Mutations in a minibinder against a Bacillaceae cell wall hydrolase

The target is a cell wall hydrolase from Bacillaceae, possibly a single domain of the full protein.

Target sequence: STSPNEPIQKEHVNTSPSDAEIDLLARLVRAEAQTESLEGKIAVACVVLNRVESLQFPDTIQEVIYAPGQFQPVKDGQIDKPADEESIQAVKAALTDKRQLVTGALFFYNPTIATSRWLDSRATTLVIGQHVFKK

Starting binder, 67 residues: ERRTYAEKKADFIGYLSKITEFDEMMFSGLTANFNALLKEDPDDEELKKAFEAYKKAYEEAMAKKKQ

Modelled complex:
Amino acid sequence: STSPNEPIQKEHVNTSPSDAEIDLLARLVRAEAQTESLEGKIAVACVVLNRVESLQFPDTIQEVIYAPGQFQPVKDGQIDKPADEESIQAVKAALTDKRQLVTGALFFYNPTIATSRWLDSRATTLVIGQHVFKK
Amino acid sequence: ERRTYAEKKADFIGYLSKITEFDEMMFSGLTANFNALLKEDPDDEELKKAFEAYKKAYEEAMAKKKQ
Repeated sequence: STSPNEPIQKEHVNTSPSDAEIDLLARLVRAEAQTESLEGKIAVACVVLNRVESLQFPDTIQEVIYAPGQFQPVKDGQIDKPADEESIQAVKAALTDKRQLVTGALFFYNPTIATSRWLDSRATTLVIGQHVFKK
Repeated sequence: ERRTYAEKKADFIGYLSKITEFDEMMFSGLTANFNALLKEDPDDEELKKAFEAYKKAYEEAMAKKKQ
């Protein structure tokens, strides 16, 4: 053998989110969408996943969630509270059969409490419950 | 499968150079990405210059919308 430490196993990187990443995303979903339907929770999770795939945002769930100014629950500590079962279910669905619920959406807001007019100019992908999802 | 720092930086700078429309939410996301890259290499002057050029263009565009 020319190389006893072949990189074959290093080339086979597991791209599925870790249990810690699933838990973190579920905690965000709980904090952002606790009163929303399962579908509304799934949509919030999908936005984070869309950001991870976008050139506008960092590459990992953790970086996207903890980036300063992106999510209020990070600032006020709500992200540290445990996720509920429905939010965990929502994240798992968003990773699998519901991944495309809000295709391409990078933003969401509740228009009855939002103060930012800049989102009004973006294309609306879907409205679920109190949230509008935008590209 | 995952992009290296050099690949992420090149993709990001390339993306910045193609932006012709500006809004607060795009600026927010690009700032988050810039800070994530900067954390990986805090001394990357090429990255800093590229983002500063974008930020200046953003600020000029936002100032014009208020006129």

The site centres on a target loop running from L55 to D59, which offers backbone hydrogen-bonding groups and the nonpolar side chains of L55, F57 and P58. The target also presents acidic D59 and E63, polar Q70, and a hydrophobic patch of F107, W118 and L119 beside R122. The binder has three helices and meets the site mostly through the second.

All structures and effects on binding described here are inferred by computation, and none has been observed experimentally. Each round mutates the current lead, initially the starting binder, and is compared with it.

Round 1. M25->I/N33->W/K65->W is predicted to impair binding severely. In the current lead, binder N33 hydrogen-bonds to the backbone of target L55 and F57, while binder M25 and K65 lie against the hydrophobic patch. The variant cannot be placed reliably on the target. Tryptophan probably cannot reproduce the bonds of the small amide, although any of the three mutations may contribute.

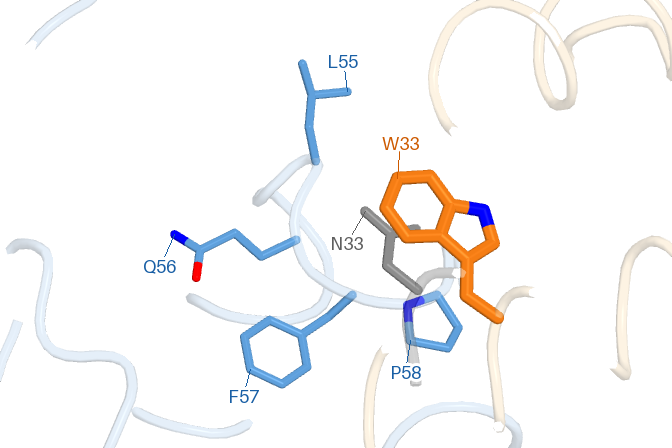
Binder N33->W, with the old side chain in gray, the new one in orange, and target L55, Q56, F57 and P58 in blue. Here and below, any dashes link polar atoms that lie close in one sampled model; the discussion ignores those that don't recur across predictions.

Round 2. With D11->V/S28->L, predicted binding is impaired. Binder D11 in helix 1 rests against target L55, and binder S28 in helix 2 hydrogen-bonds to target Q70. Leucine has no hydroxyl for that bond, a plausible cost, but no dependable model of the complex emerges to show it.

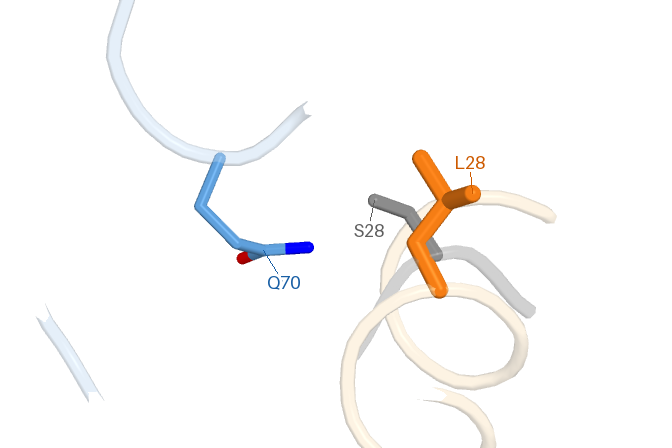
Binder S28->L beside target Q70.

Round 3. M26->Y/K65->Q is expected to impair binding. Binder M26 only grazes the target, whereas Y26 lies against target F107, R122 and K135 and hydrogen-bonds to the K135 backbone. In helix 3, binder Q65 gives up the lysine's contact with target W118. The added contacts do not yield a better design, and the two mutations cannot be judged separately.

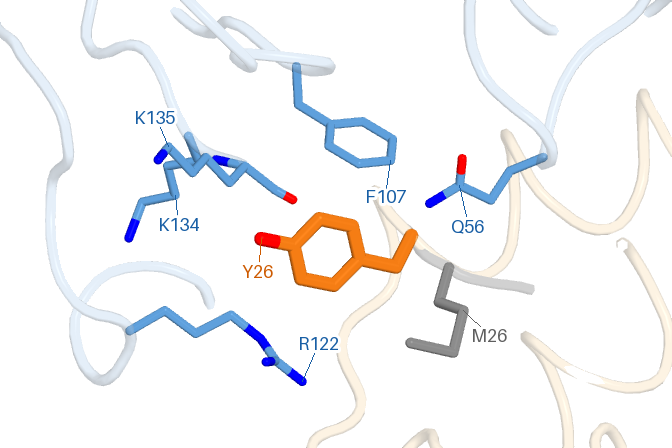
Binder M26->Y with target Q56, F107, R122, K134 and K135.

Round 4. E24->G/N33->P is predicted to impair binding greatly. It removes the side chains with which binder E24 touches target W118 and binder N33 holds the target loop, leaving the binding mode uncertain. Glycine and proline both tend to destabilize helices, so helix 2 itself may suffer.

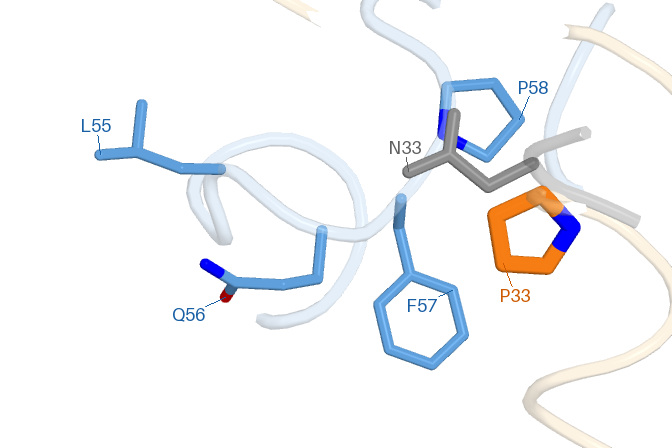
Binder N33->P at target L55, Q56, F57 and P58.

Round 5. For A36->R/M62->F, the prediction is a large impairment of binding. Binder A36 in helix 2 sits against target P58, while binder M62 has no persistent partner on the target. Arginine might seem suited to nearby target E63, but no credible complex is obtained, and the contacts do not reveal which mutation is responsible.

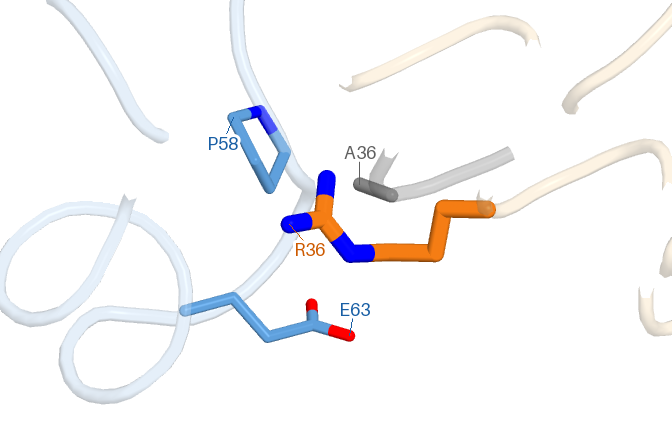
Binder A36->R near target P58 and E63.

Round 6. K8->N/S28->F/N33->M strongly impairs modelled binding. Binder K8 touches target D59, and binder S28 and N33 supply hydrogen bonds to target Q70 and the loop backbone. The variant has no well-defined position, perhaps because helix 2 loses both polar anchors at once.

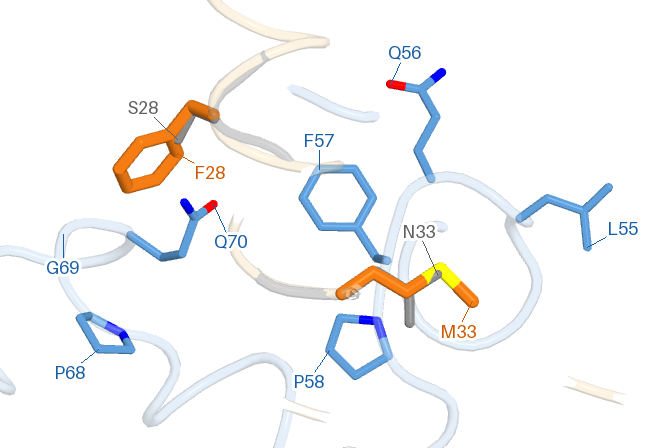
Binder S28->F/N33->M, overlaid on the earlier design's pose, with target L55 to P58 and P68 to Q70.

Round 7. K8->R is predicted to improve binding, and the variant becomes the current lead. Binder R8 itself only brushes target D59, less closely than the lysine. Binder R2, however, gains salt bridges to target D59 and E63, while binder R3 loses its bridge to D59 and binder M25 loses contact with target L119. The benefit appears indirect, possibly through a new pairing of charges at the binder's N-terminus.

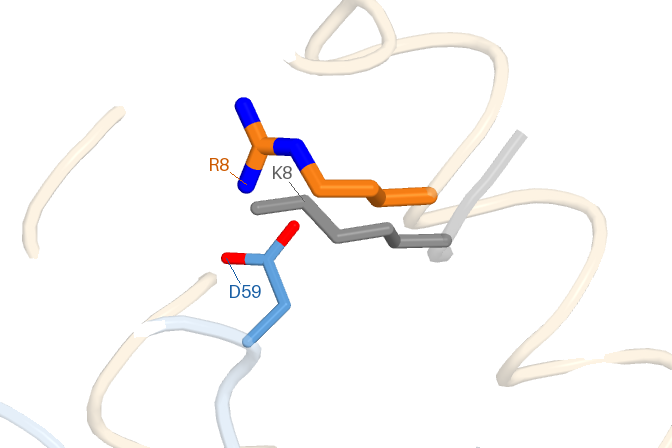
Binder K8->R next to target D59.

Round 8. I19->L/N33->L is expected to impair binding sharply. Binder I19, in a loop, makes no lasting target contact, which points to position 33 as the likelier cause. Leucine is close to asparagine in size but cannot hydrogen-bond through its side chain, and the variant finds no reliable placement.

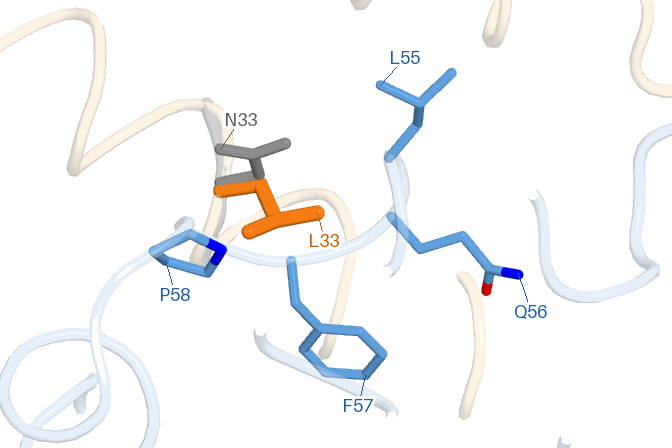
Binder N33->L, superimposed on the earlier design's pose, with target L55 to P58.

Round 9. With R3->W/E24->Y, computed binding is heavily impaired. In the current lead, binder R3 only skims target K10, E11, L55 and D59, and binder E24 has no stable partner. These sparse contacts do not explain why exchanging two charges for aromatic rings leaves the complex undefined.

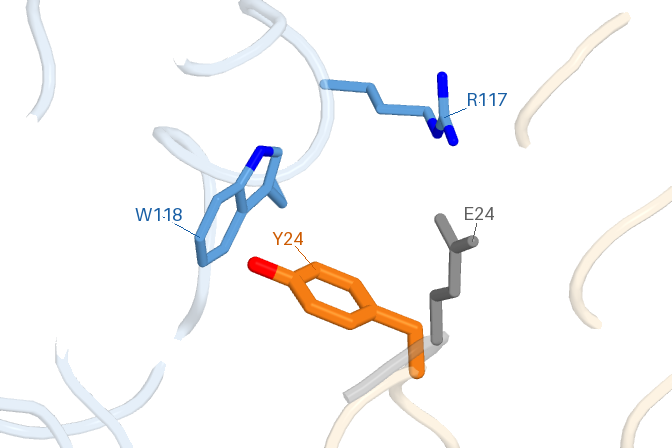
Binder E24->Y, laid over the earlier design's pose, with target R117 and W118.

Round 10. Y15->W/I19->R is predicted to impair binding severely. Binder Y15 in helix 1 lies against target I8, L55 and Q56 and hydrogen-bonds to Q56. The larger tryptophan lacks the hydroxyl and may fit poorly, although without a trustworthy model of the complex a cost from binder R19 cannot be excluded.

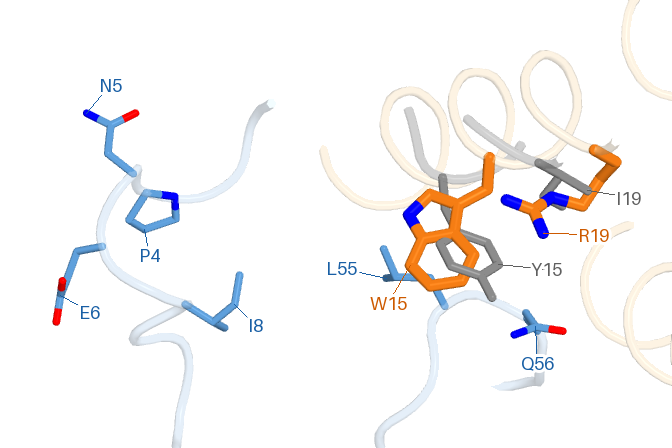
Binder Y15->W/I19->R with target P4, N5, E6, I8, L55 and Q56.

Round 11. D11->V alone greatly impairs predicted binding. Binder V11 still touches target L55, but the binder shifts: its Y15 leaves target L55, its N33 loses the bond to the target F57 backbone, and its A32 meets target Q70. Although valine looks a natural neighbour for leucine, aspartate seems to hold the binder in a more favorable position.

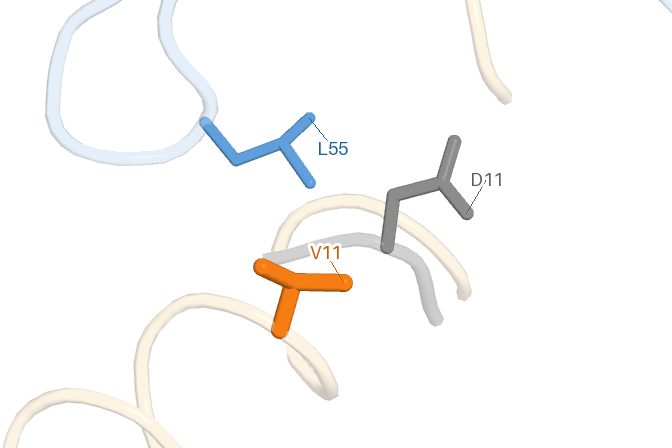
Binder D11->V beside target L55.

Round 12. N33->I is expected to impair binding by a wide margin. No convincing complex remains, and here the effect belongs to binder position 33 alone. The likely reason is the loss of the amide's bonds to the target L55 and F57 backbone, which a purely nonpolar side chain cannot make.

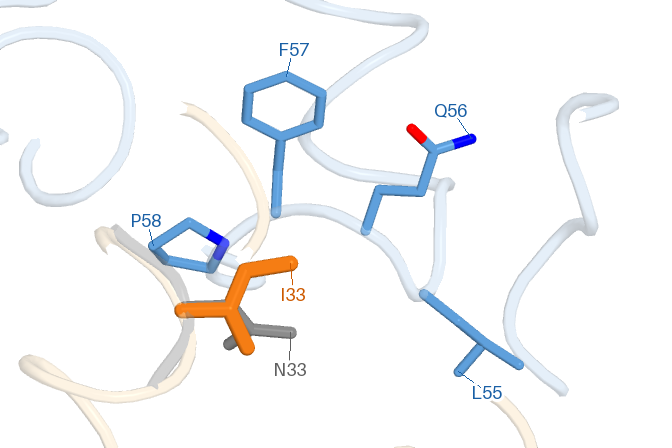
Binder N33->I, overlaid on the earlier design's pose, with target L55 to P58.

Round 13. E1->P/E21->D is predicted to improve binding, and both mutations pass into the current lead. Binder residue 1 trades a glancing contact with target H12 and T15 for one with target N14, and binder residue 21 remains without a steady partner. Elsewhere, binder R3 regains its salt bridge to target D59, and binder A32 settles against target Q70. Removing an acid beside the N-terminal arginines may help them engage the acidic site, but neither mutation is tested alone.

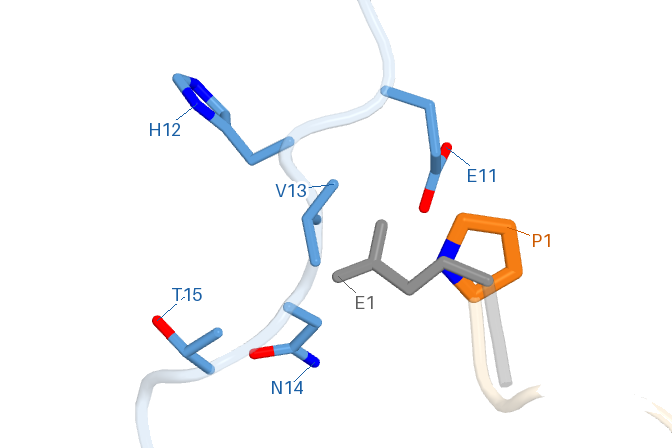
Binder E1->P with target E11 to T15.

Round 14. For M26->E/N33->Y, binding is predicted to be strongly impaired. Binder position 26, previously in light contact with target Q56, F107 and R122, gains a charge, while binder position 33 loses the amide that bonds to the target loop. Either could account for the lack of a settled binding mode.

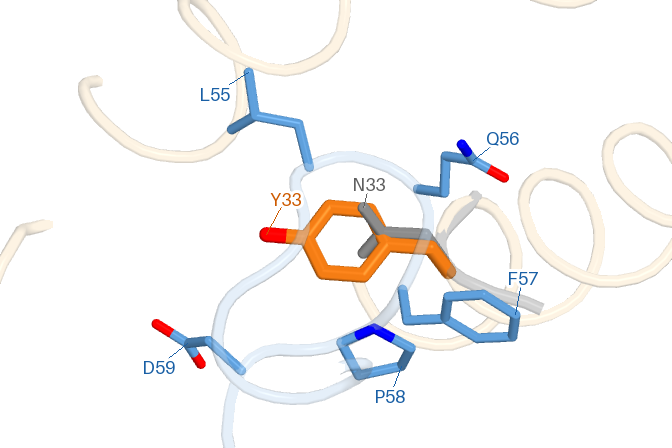
Binder N33->Y, superimposed on the earlier design's pose, with target L55 to D59.

Round 15. N33->Y by itself is also predicted to impair binding strongly. The variant again cannot be positioned with confidence, so tyrosine is sufficient for the loss in this background. As with isoleucine, nothing appears to make up for the missing bonds to the target L55 and F57 backbone.

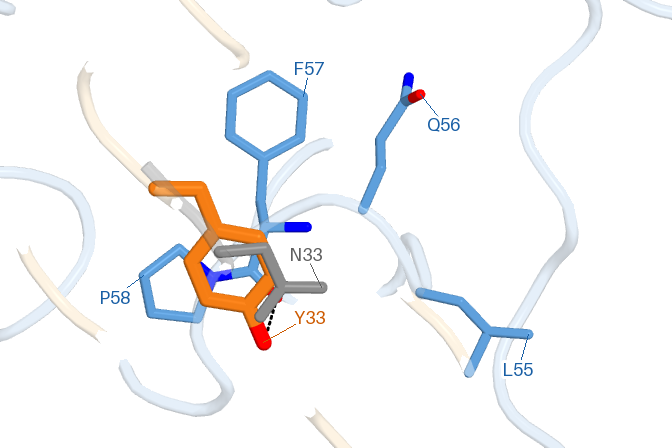
Binder N33->Y at target L55, Q56, F57 and P58.

Round 16. G29->A/N33->Y/A36->M is predicted to improve binding greatly, and the variant becomes the current lead. The three positions follow one face of helix 2. Binder A29 presses against target F57 and F107, where glycine only grazed Q56 and F57. Binder Y33 keeps contact with target Q56, F57 and P58 without the backbone bonds, and binder M36 reaches beyond target P58 to E63, A67 and P68. The binder shifts, and its R3 now touches target L55 and hydrogen-bonds to the L55 and F57 backbone. Binder R2 loses its bridge to target D59, and binder Y15 loses its contact with target L55 and its bond to Q56. Tyrosine thus needs one or both companion mutations, perhaps because a broader nonpolar face supports a position in which R3 takes over the asparagine's role.

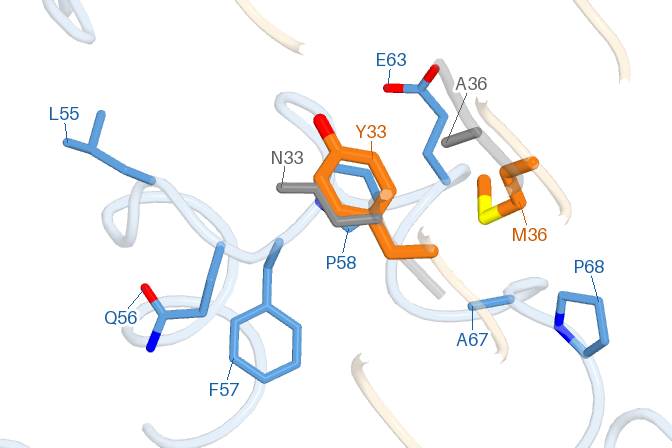
Binder N33->Y/A36->M with target L55 to P58, E63, A67 and P68.

Round 17. P1->N/K9->S/M26->E severely impairs computed binding. Binder P1 and K9 have no regular target contacts, but binder M26 now rests on target F107. A carboxylate against that ring would be unfavorable, though this remains an inference from a triple mutant with no reliable placement.

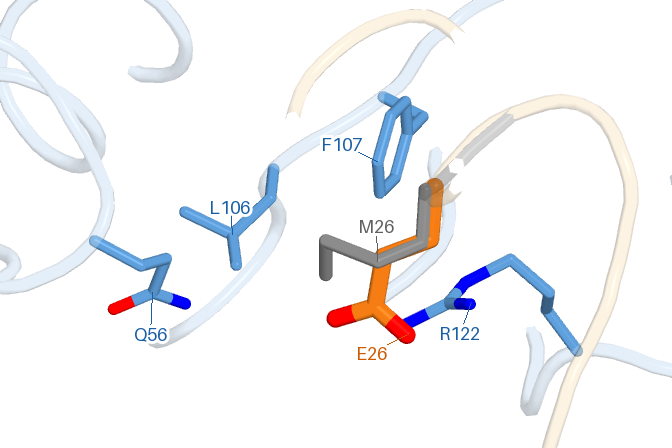
Binder M26->E, laid over the earlier design's pose, with target Q56, L106, F107 and R122.

Round 18. P1->N/G14->N leaves predicted binding essentially unchanged, and the current lead is retained. Binder N1 comes just within reach of target V13 and T15, while binder position 14 still has no consistent contact. Binder M62 and K65 both lose touch with target W118, suggesting that those contacts matter little here. The tolerance of P1->N also points to the other mutations in round 17.

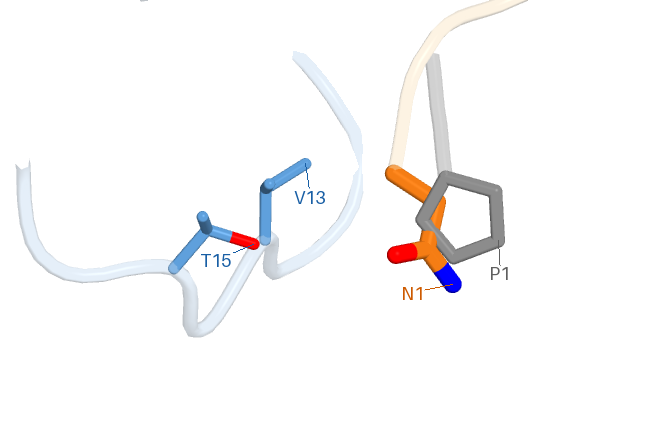
Binder P1->N near target V13 and T15.

Round 19. R2->K/R8->K/A29->G is expected to impair binding sharply. Binder R2 forms a salt bridge with target E63, and binder R8 lightly touches target D59. Lysine preserves their charge but not their hydrogen-bonding geometry, while glycine removes the methyl facing target F57 and F107 and may loosen helix 2. No clear binding mode results, and the contributions cannot be separated.

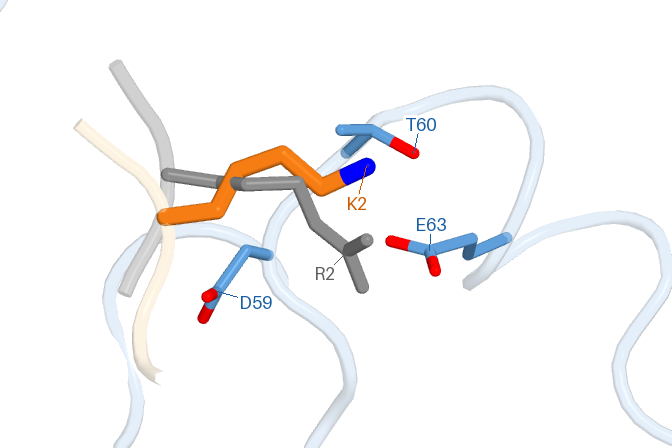
Binder R2->K with target D59, T60 and E63.

The best design overall comes from round 16. It carries E1->P/K8->R/E21->D/G29->A/N33->Y/A36->M and is predicted to bind far better than the starting binder.

Final sequence: PRRTYAERKADFIGYLSKITDFDEMMFSALTAYFNMLLKEDPDDEELKKAFEAYKKAYEEAMAKKKQ

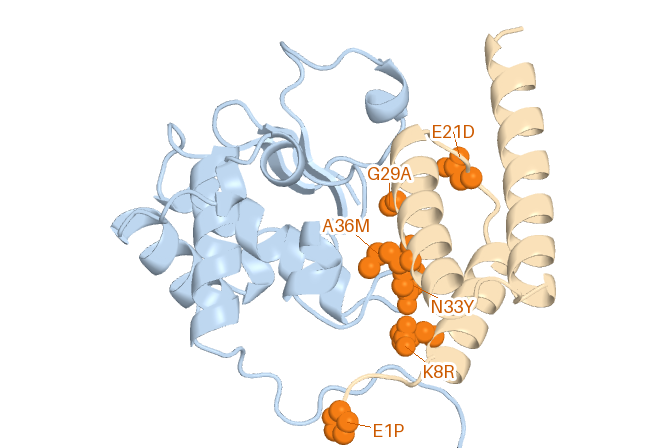
The final complex, with the target in pale blue, the binder in pale orange, and side chains that differ from the start as orange spheres.

Against this target, the predictions favor a helix with a continuous, largely nonpolar face. Flexible methionines at binder positions 25 and 26 cover target F107, with M25 also reaching target L119. Small alanines at binder 29 and 32 fit against target F57 and F107 and against target A67, P68 and Q70, respectively. An aromatic ring at binder 33 and a long nonpolar side chain at binder 36 cover the region around target P58. Binder A29, Y33 and M36 are supported as a set.

The predictions also favor a hydrogen-bond partner for the target L55 and F57 backbone, supplied by binder N33 or, after the shift, by R3. Around this core, they favor arginines at binder 2, 3 and 8 near target D59 and E63. The best design also keeps binder D11 at target L55, binder Y15 at target Q56, binder D23 paired with target R122, and binder S28 bonded to target Q70.

The clearest changes to avoid are valine at binder 11 and replacement of binder N33 without accompanying changes along the helix. Bulky residues at binder 28, an acid at 26, and glycine or proline substitutions in helix 2 also appear unfavorable, although that evidence comes only from combined mutations.